Nanobody variants against a LEA-2 domain protein

The starting design was a 123-residue nanobody (VHH) modelled against a strand and nearby loops of its target, a late embryogenesis abundant protein LEA-2 subgroup domain-containing protein.

Target sequence: MAAIPVNIVVDRHANFDVTFFITNKDGTPLNMVGYTGEAHFKKSYSATASVQVPLVFVNRTSGEIGISMTGAETGVLDRRRYVYDILLESPQGYKTRVIEGIVEVNPGVSS

Starting design: QLQLVESGGGLVQPGGSLRLSCEASGFSVGISAMGWYRQAPGKQRELVAFINTKGWIFYADSVKGRFTISRDNAKNTVYLQMNSLRPEDTAIYYCAKFSPYQGEYLVIAIPYWGKGTPVTVSS

The predicted pose of the binder on its target:
Amino acid sequence: MAAIPVNIVVDRHANFDVTFFITNKDGTPLNMVGYTGEAHFKKSYSATASVQVPLVFVNRTSGEIGISMTGAETGVLDRRRYVYDILLESPQGYKTRVIEGIVEVNPGVSS
Amino acid sequence: QLQLVESGGGLVQPGGSLRLSCEASGFSVGISAMGWYRQAPGKQRELVAFINTKGWIFYADSVKGRFTISRDNAKNTVYLQMNSLRPEDTAIYYCAKFSPYQGEYLVIAIPYWGKGTPVTVSS
Repeated sequence: MAAIPVNIVVDRHANFDVTFFITNKDGTPLNMVGYTGEAHFKKSYSATASVQVPLVFVNRTSGEIGISMTGAETGVLDRRRYVYDILLESPQGYKTRVIEGIVEVNPGVSS
Repeated sequence: QLQLVESGGGLVQPGGSLRLSCEASGFSVGISAMGWYRQAPGKQRELVAFINTKGWIFYADSVKGRFTISRDNAKNTVYLQMNSLRPEDTAIYYCAKFSPYQGEYLVIAIPYWGKGTPVTVSS
């Protein structure tokens, strides 16, 4: 199963929050009760290091999940572009990469 | 360019009714997925009602049978009719537009929120 490509923009040194609303094809929200998950940024797919970023289950019953980073956390992003994904694990242990994409980092002038 | 303007919030007694309005500009509500969120003090923002582009509707369990989402394409406006209001419905209510990304089994959307309209249900 292929992850859905969604690109995001992060302003370096500023707080960053994004919320994703996930539904089934019939329009009903994905119920994520009992799910675990993780999100990572990586400089490239071949890089050895990744940054695990805070993944938040904003509301498990209404299909809302997000990434929340402080200005200090966004401040470590020293490249203009990262790849990222979000991997979920169901209560039954079934792992699914639900979102992937590009992180565009705006470096800013203030820090 | 894209704008959501909520109105119709206020103070109401338990058992009362309010109709929230969300006037959209920069896009058409008739071909967009739309919804209402609310956030009470000290609580996470929660989806209250959602209407997709094909007219399928979702309500949170806490509001089923009491709240109704609708839209008026001619006025480019989305409504939330709130009946039998309870103190636990007290929150700031936000209109939302969803930009969907279609997958094989799932749909992912990023909500865009308006500024919100406060609703207080006082005992």

Numbering runs sequentially along each chain and follows no antibody scheme. The binder's third complementarity-determining region (CDR3) paired with the target strand, its Val107 and Ala109 making backbone hydrogen bonds to target Thr23 and Phe21. Between them, binder Ile108 sat in a hydrophobic patch. Binder Leu47, Phe50 and Phe98 gathered around target Phe21, while Trp56 and Phe58 of CDR2 lay along the target loop from Gly27 to Pro29. All structures and outcomes here were computed, and none was measured. Each variant was made from, and compared with, the best design so far, called the reference.

1. A109V enlarged the CDR3 alanine that lay against target Phe21 and paired with its backbone. Should it be adopted, the prediction ran, the target would be held far more weakly. The variant could not be placed reliably. Valine branches right beside the backbone, which may have crowded the paired strands.

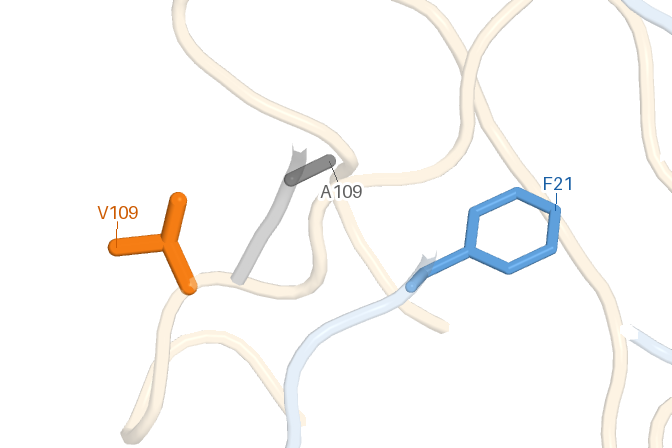
A109V near target Phe21, overlaid on the reference pose, with the old side chain gray, the new one orange and the target blue. Throughout, dashed lines are the polar contacts of just the one model drawn; a bond that most other predictions lack is treated as absent in the text.

2. G103Q added a side chain to the CDR3 glycine whose backbone hydrogen-bonded to target Lys25. Following this change, the binder was expected to bind far less tightly. No dependable complex emerged. The loop may have needed glycine's small size or its unusual backbone freedom.

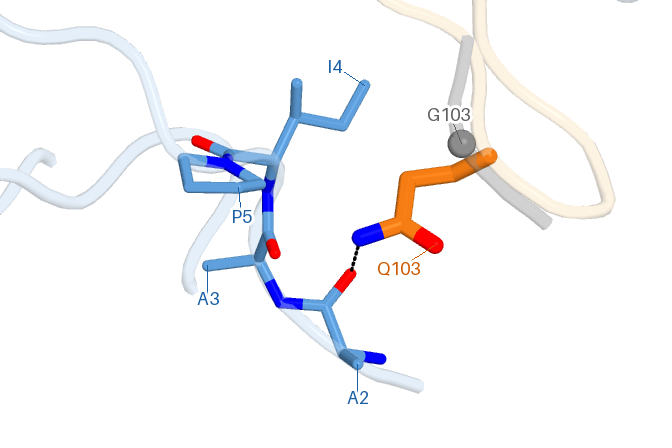
G103Q beside target Ala2, Ala3, Ile4 and Pro5.

3. W56H and G103D changed the tryptophan resting on target Gly27 and Thr28 and the glycine bonded to target Lys25. The variant's affinity was estimated to be far lower than the reference's. Its binding position was uncertain. Losing the glycine again was a plausible cause, although the histidine's share could not be separated.

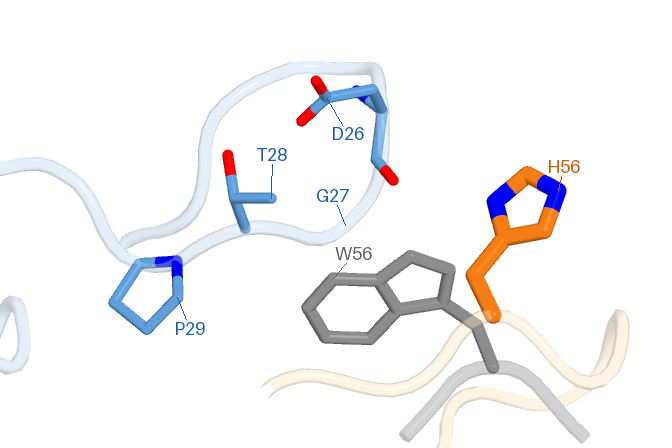
W56H beside the target loop from Asp26 to Pro29.

4. F58L and Y101N replaced the aromatic residues touching target Pro29 and Val6, respectively. With both introduced, predicted affinity held about steady, and the starting design remained the reference. Each smaller side chain kept its partner, and binder Val107 gained contact with target Lys25. Those preserved contacts may explain why the pair was tolerated.

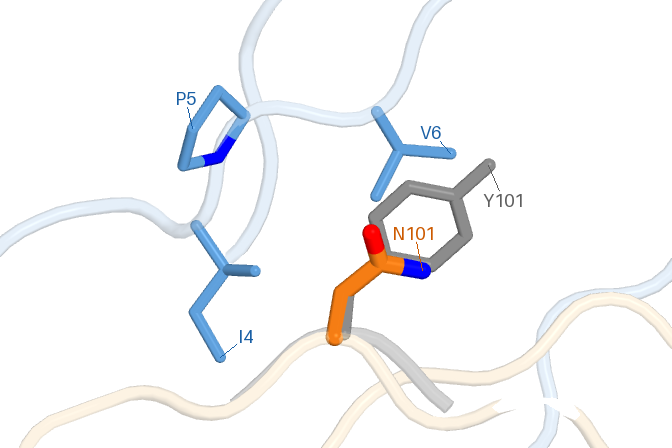
Y101N with target Ile4, Pro5 and Val6.

5. F50L removed a ring from beside target Phe21, while I108F put one where isoleucine had met target Ile4, Phe20, Ile22 and Ile99. The computed consequence was greatly weakened binding. The model settled on no trustworthy arrangement. Lost aromatic packing, crowding of the hydrophobic patch, or both could have been responsible.

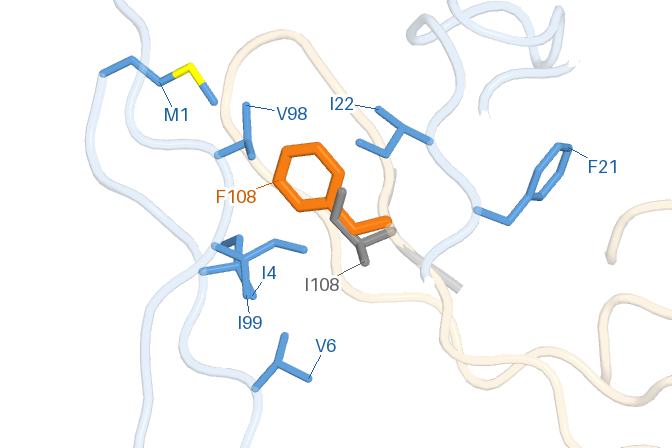
I108F among target residues including Ile4, Val6, Ile22 and Ile99.

6. F50V and F98D replaced two binder phenylalanines that pressed against target Phe21. The takeaway was that predicted binding deteriorated sharply. New contacts could not be assigned with confidence. A smaller valine and a charged aspartate probably made poor surroundings for the target's nonpolar ring, though neither change was tested alone.

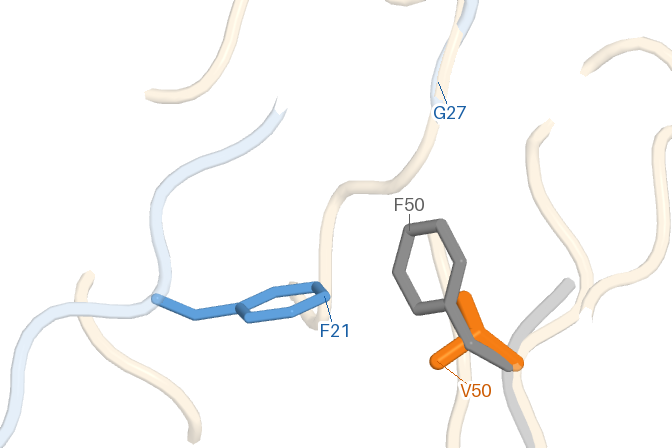
F50V overlaid on the reference pose, with target Phe21 and Gly27.

7. W56F trimmed the ring lying on target Gly27 and Thr28, and I110V shortened the side chain on target Phe20. With this pair adopted, the target was predicted to be held more tightly, and the variant became the reference. Both new residues kept the same partners, so the contacts did not explain the gain or show which change supplied it.

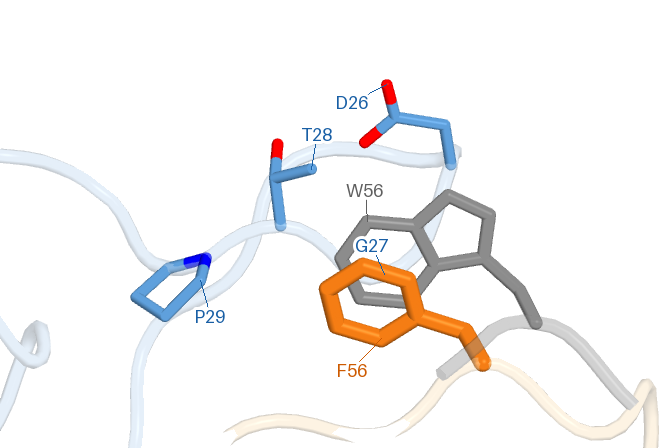
W56F alongside target Asp26, Gly27, Thr28 and Pro29.

8. L106A cut back the leucine touching target Ile22 and Leu30. V107R replaced the valine that paired with target Thr23 and, in this reference, leaned on Lys25. Following these changes, the binder was expected to bind far less tightly. Its placement was unresolved. Alanine likely gave up hydrophobic contact, and arginine may have been repelled by the similarly charged lysine.

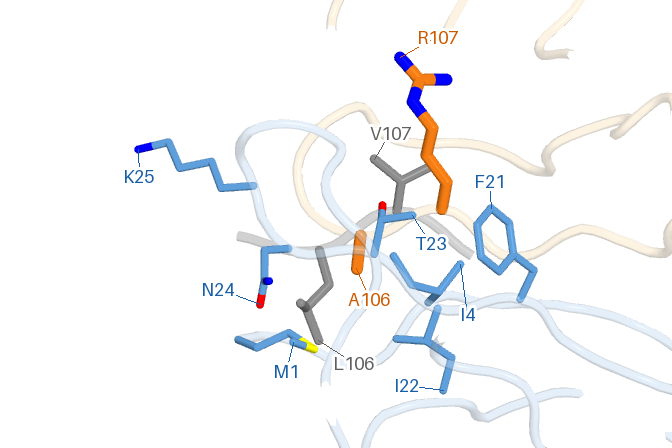
L106A and V107R with target Met1, Ile4 and Phe21 through Lys25.

9. Y101L changed the tyrosine on target Val6, and I108V shortened the isoleucine then touching target Ile4, Val6, Phe20, Ile22 and Ile99. With both introduced, modelled affinity fell steeply. Binder Leu101 met target Ile4 instead, while Val108 kept all its partners except Val6. Neither position now covered Val6, which may have contributed to the loss.

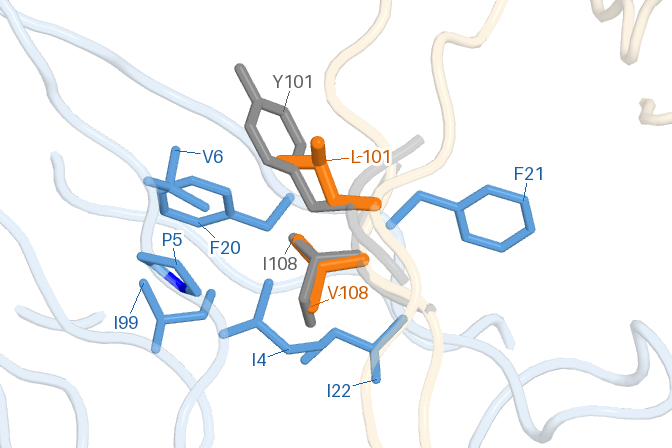
Y101L and I108V with target residues including Ile4, Val6, Phe20, Ile22 and Ile99.

10. Q102Y replaced a glutamine hydrogen-bonded to target Lys25, and V107D replaced the valine that touched the same lysine and paired with Thr23. The predicted consequence was strengthened binding, and both changes were carried forward. Binder Asp107 kept the valine's contacts and added a salt bridge to Lys25. Tyr102 made no lasting target contact, and Ile108 lost touch with target Val6. The charge pairing was the likeliest benefit, but this variant did not isolate it.

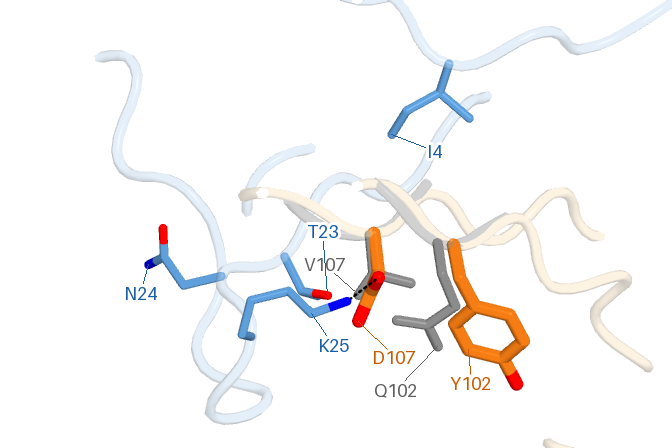
Q102Y and V107D near target Ile4, Thr23, Asn24 and Lys25.

11. F58I changed the phenylalanine now touching target Pro29 and Ser62, and I108W changed the isoleucine in the hydrophobic patch. The upshot was that computed binding deteriorated severely. No reliable binding geometry was found. Tryptophan may have been too bulky for a site that suited isoleucine, although the change at binder position 58 could also have mattered.

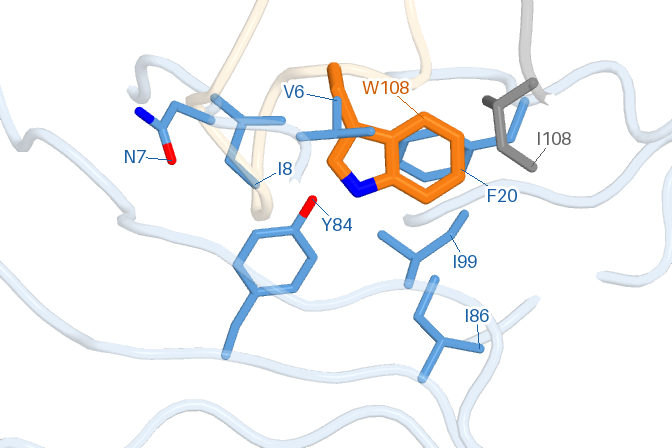
I108W overlaid on the reference pose, with target residues including Val6, Phe20, Tyr84 and Ile99.

12. Y101S exchanged the tyrosine on target Val6 for a small polar residue. Were it adopted, the target would be held far more weakly, according to the prediction. Serine only grazed target Ile4, Pro5 and Val6, and binder Pro111 and Trp113 both lost contact with target Thr19. Serine was probably too short to support this part of CDR3, whereas asparagine in variant 4 had still reached Val6.

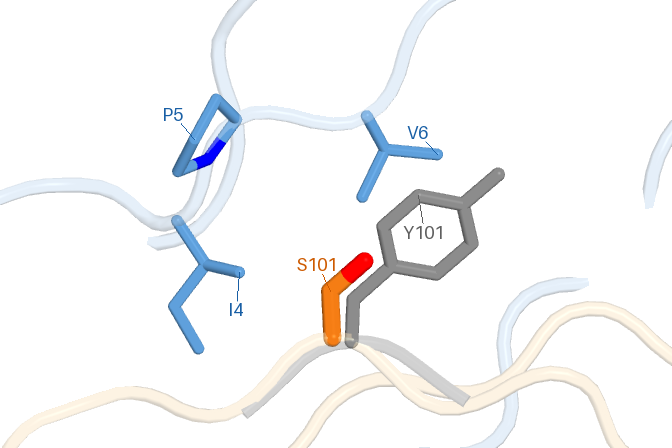
Y101S beside target Ile4, Pro5 and Val6.

13. D107Q put a neutral amide in place of the aspartate that paired with target Thr23 and formed the salt bridge to Lys25. Following this change, the binder was expected to bind less tightly. Glutamine kept the strand pairing and hydrogen-bonded to the backbone of Lys25, but the salt bridge disappeared, as did the packing of binder Leu47 against target Glu64. This single change supported the inference that negative charge helped here.

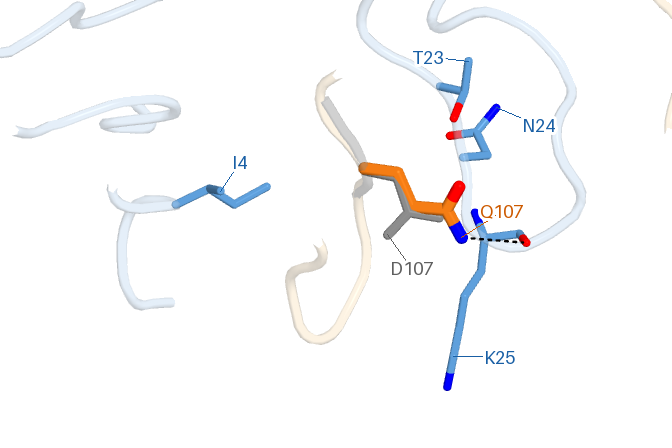
D107Q with target Ile4, Thr23, Asn24 and Lys25.

14. Y105Q replaced the tyrosine on target Met1, and A109V replaced the alanine paired with target Phe21. The variant's affinity was estimated to be far below the reference's. Both positions kept their contacts, but binder Leu47 lost its backbone hydrogen bond and packing with target Glu64, and binder Phe58 left target Pro29. Valine, unfavorable alone in variant 1, may have shifted how the binder sat, though glutamine could have contributed.

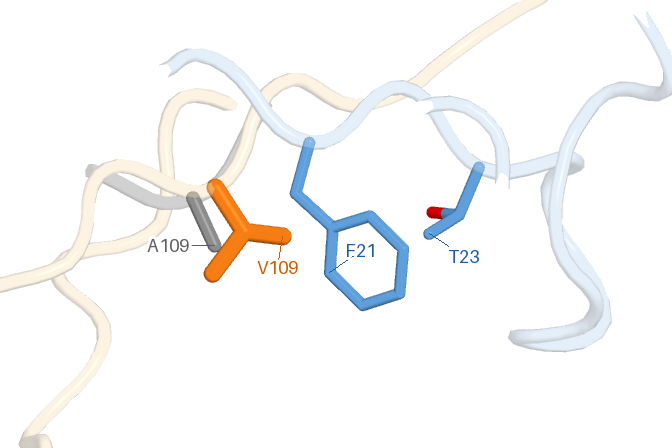
A109V next to target Phe21 and Thr23.

15. L106Y changed the leucine then touching target Met1, Ile22 and Leu30, while I108L reshaped the side chain against target Ile4, Phe20, Ile22 and Ile99. With these introduced, predicted affinity dropped a long way. The modelled complex was too uncertain to interpret. The patch perhaps required particular shapes as well as hydrophobicity, but either change could have caused the loss.

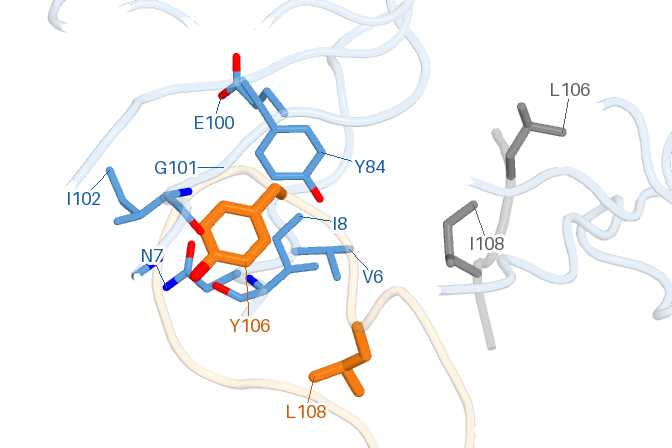
L106Y and I108L overlaid on the reference pose, with target residues including Val6, Ile8, Tyr84 and Ile102.

16. P111Q replaced the CDR3 proline resting against target Thr19. The consequence, as modelled, was much weaker binding. The binder found no well-defined position on the target. Proline's ring restricts the backbone, so it may have held this end of the loop in shape while also supplying a contact.

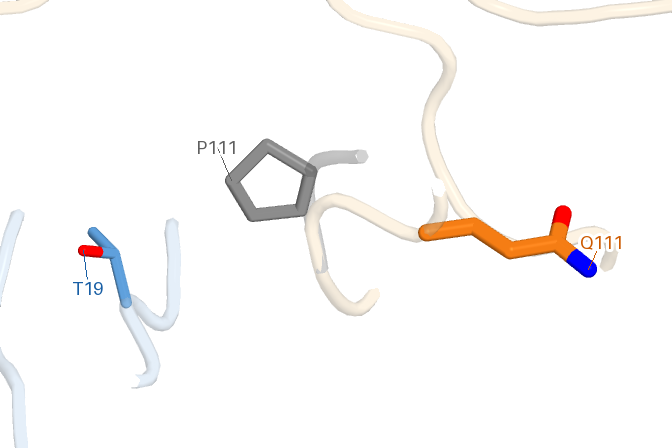
P111Q overlaid on the reference pose, beside target Thr19.

17. E104G removed a glutamate that only brushed target Lys25, and Y105D replaced the tyrosine on target Met1. The takeaway was a large deterioration in predicted binding. Binder Gly104 took over the backbone hydrogen bond to Lys25 from Gly103, Asp105 still touched Met1, and Tyr101 gained contact with target Ile4. The loop may have rearranged unfavorably, or aspartate may have been a poor partner for nonpolar methionine.

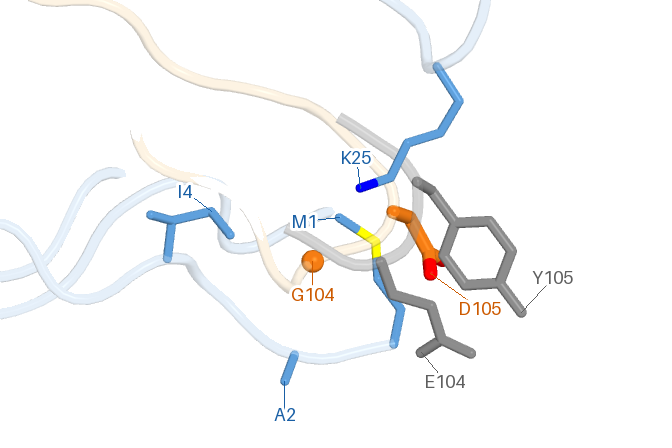
E104G and Y105D with target Met1, Ala2, Ile4 and Lys25.

18. A109Y put an aromatic side chain on the residue that touched target Phe21 and paired with its backbone. Should it be adopted, the model indicated, the target would be held more tightly, and this variant became the reference. Tyrosine preserved both interactions and also reached target Thr23, which probably explained the gain. Unlike valine, it does not branch at its first side-chain carbon, suggesting that bulk was acceptable farther from the backbone.

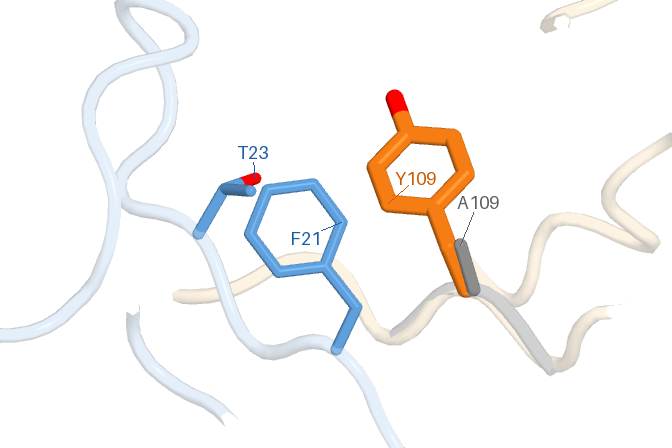
A109Y next to target Phe21 and Thr23.

Variant 18 was the best design overall, carrying W56F, Q102Y, V107D, A109Y and I110V. It was predicted to bind far better than the starting design, and its interface was modelled with confidence.

Final design: QLQLVESGGGLVQPGGSLRLSCEASGFSVGISAMGWYRQAPGKQRELVAFINTKGFIFYADSVKGRFTISRDNAKNTVYLQMNSLRPEDTAIYYCAKFSPYYGEYLDIYVPYWGKGTPVTVSS

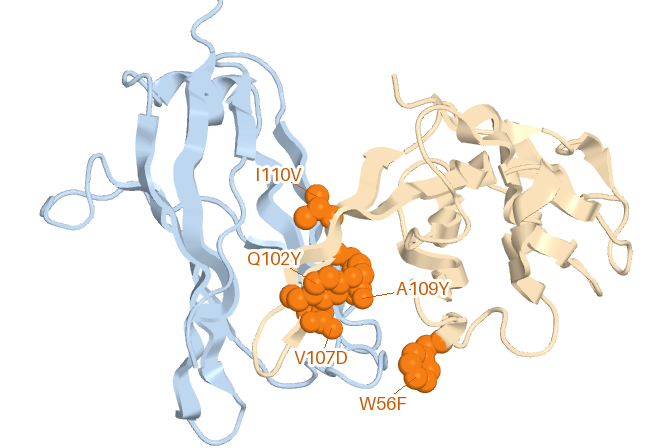
The final complex, with the target pale blue, the binder pale orange and the side chains that differ from the start as orange spheres.

Against this target, the predictions favored a CDR3 that paired with the backbone of target Thr23 and Phe21 through binder positions 107 and 109. Position 107 did best with aspartate facing target Lys25, and position 109 with tyrosine reaching across Phe21 and Thr23. The favored designs kept binder Leu106 and Ile108 on the hydrophobic surface around target Ile22, and binder Leu47, Phe50 and Phe98 around target Phe21. Every variant that altered position 50, 98, 106 or 108 fared far worse, although each carried two changes.

Around that core, the predictions favored keeping binder Gly103 and Pro111, a side chain at 101 that reached target Val6, and probably Tyr105 against target Met1. Phe56 and Val110 were favored as a pair, while Tyr102 had no demonstrated role of its own. The predictions argued against valine at 109, serine at 101 and removal of the negative charge at 107. Less directly, they also argued against a positive charge beside target Lys25, stripping the aromatic rings from around target Phe21, and changing the size or shape of binder Ile108.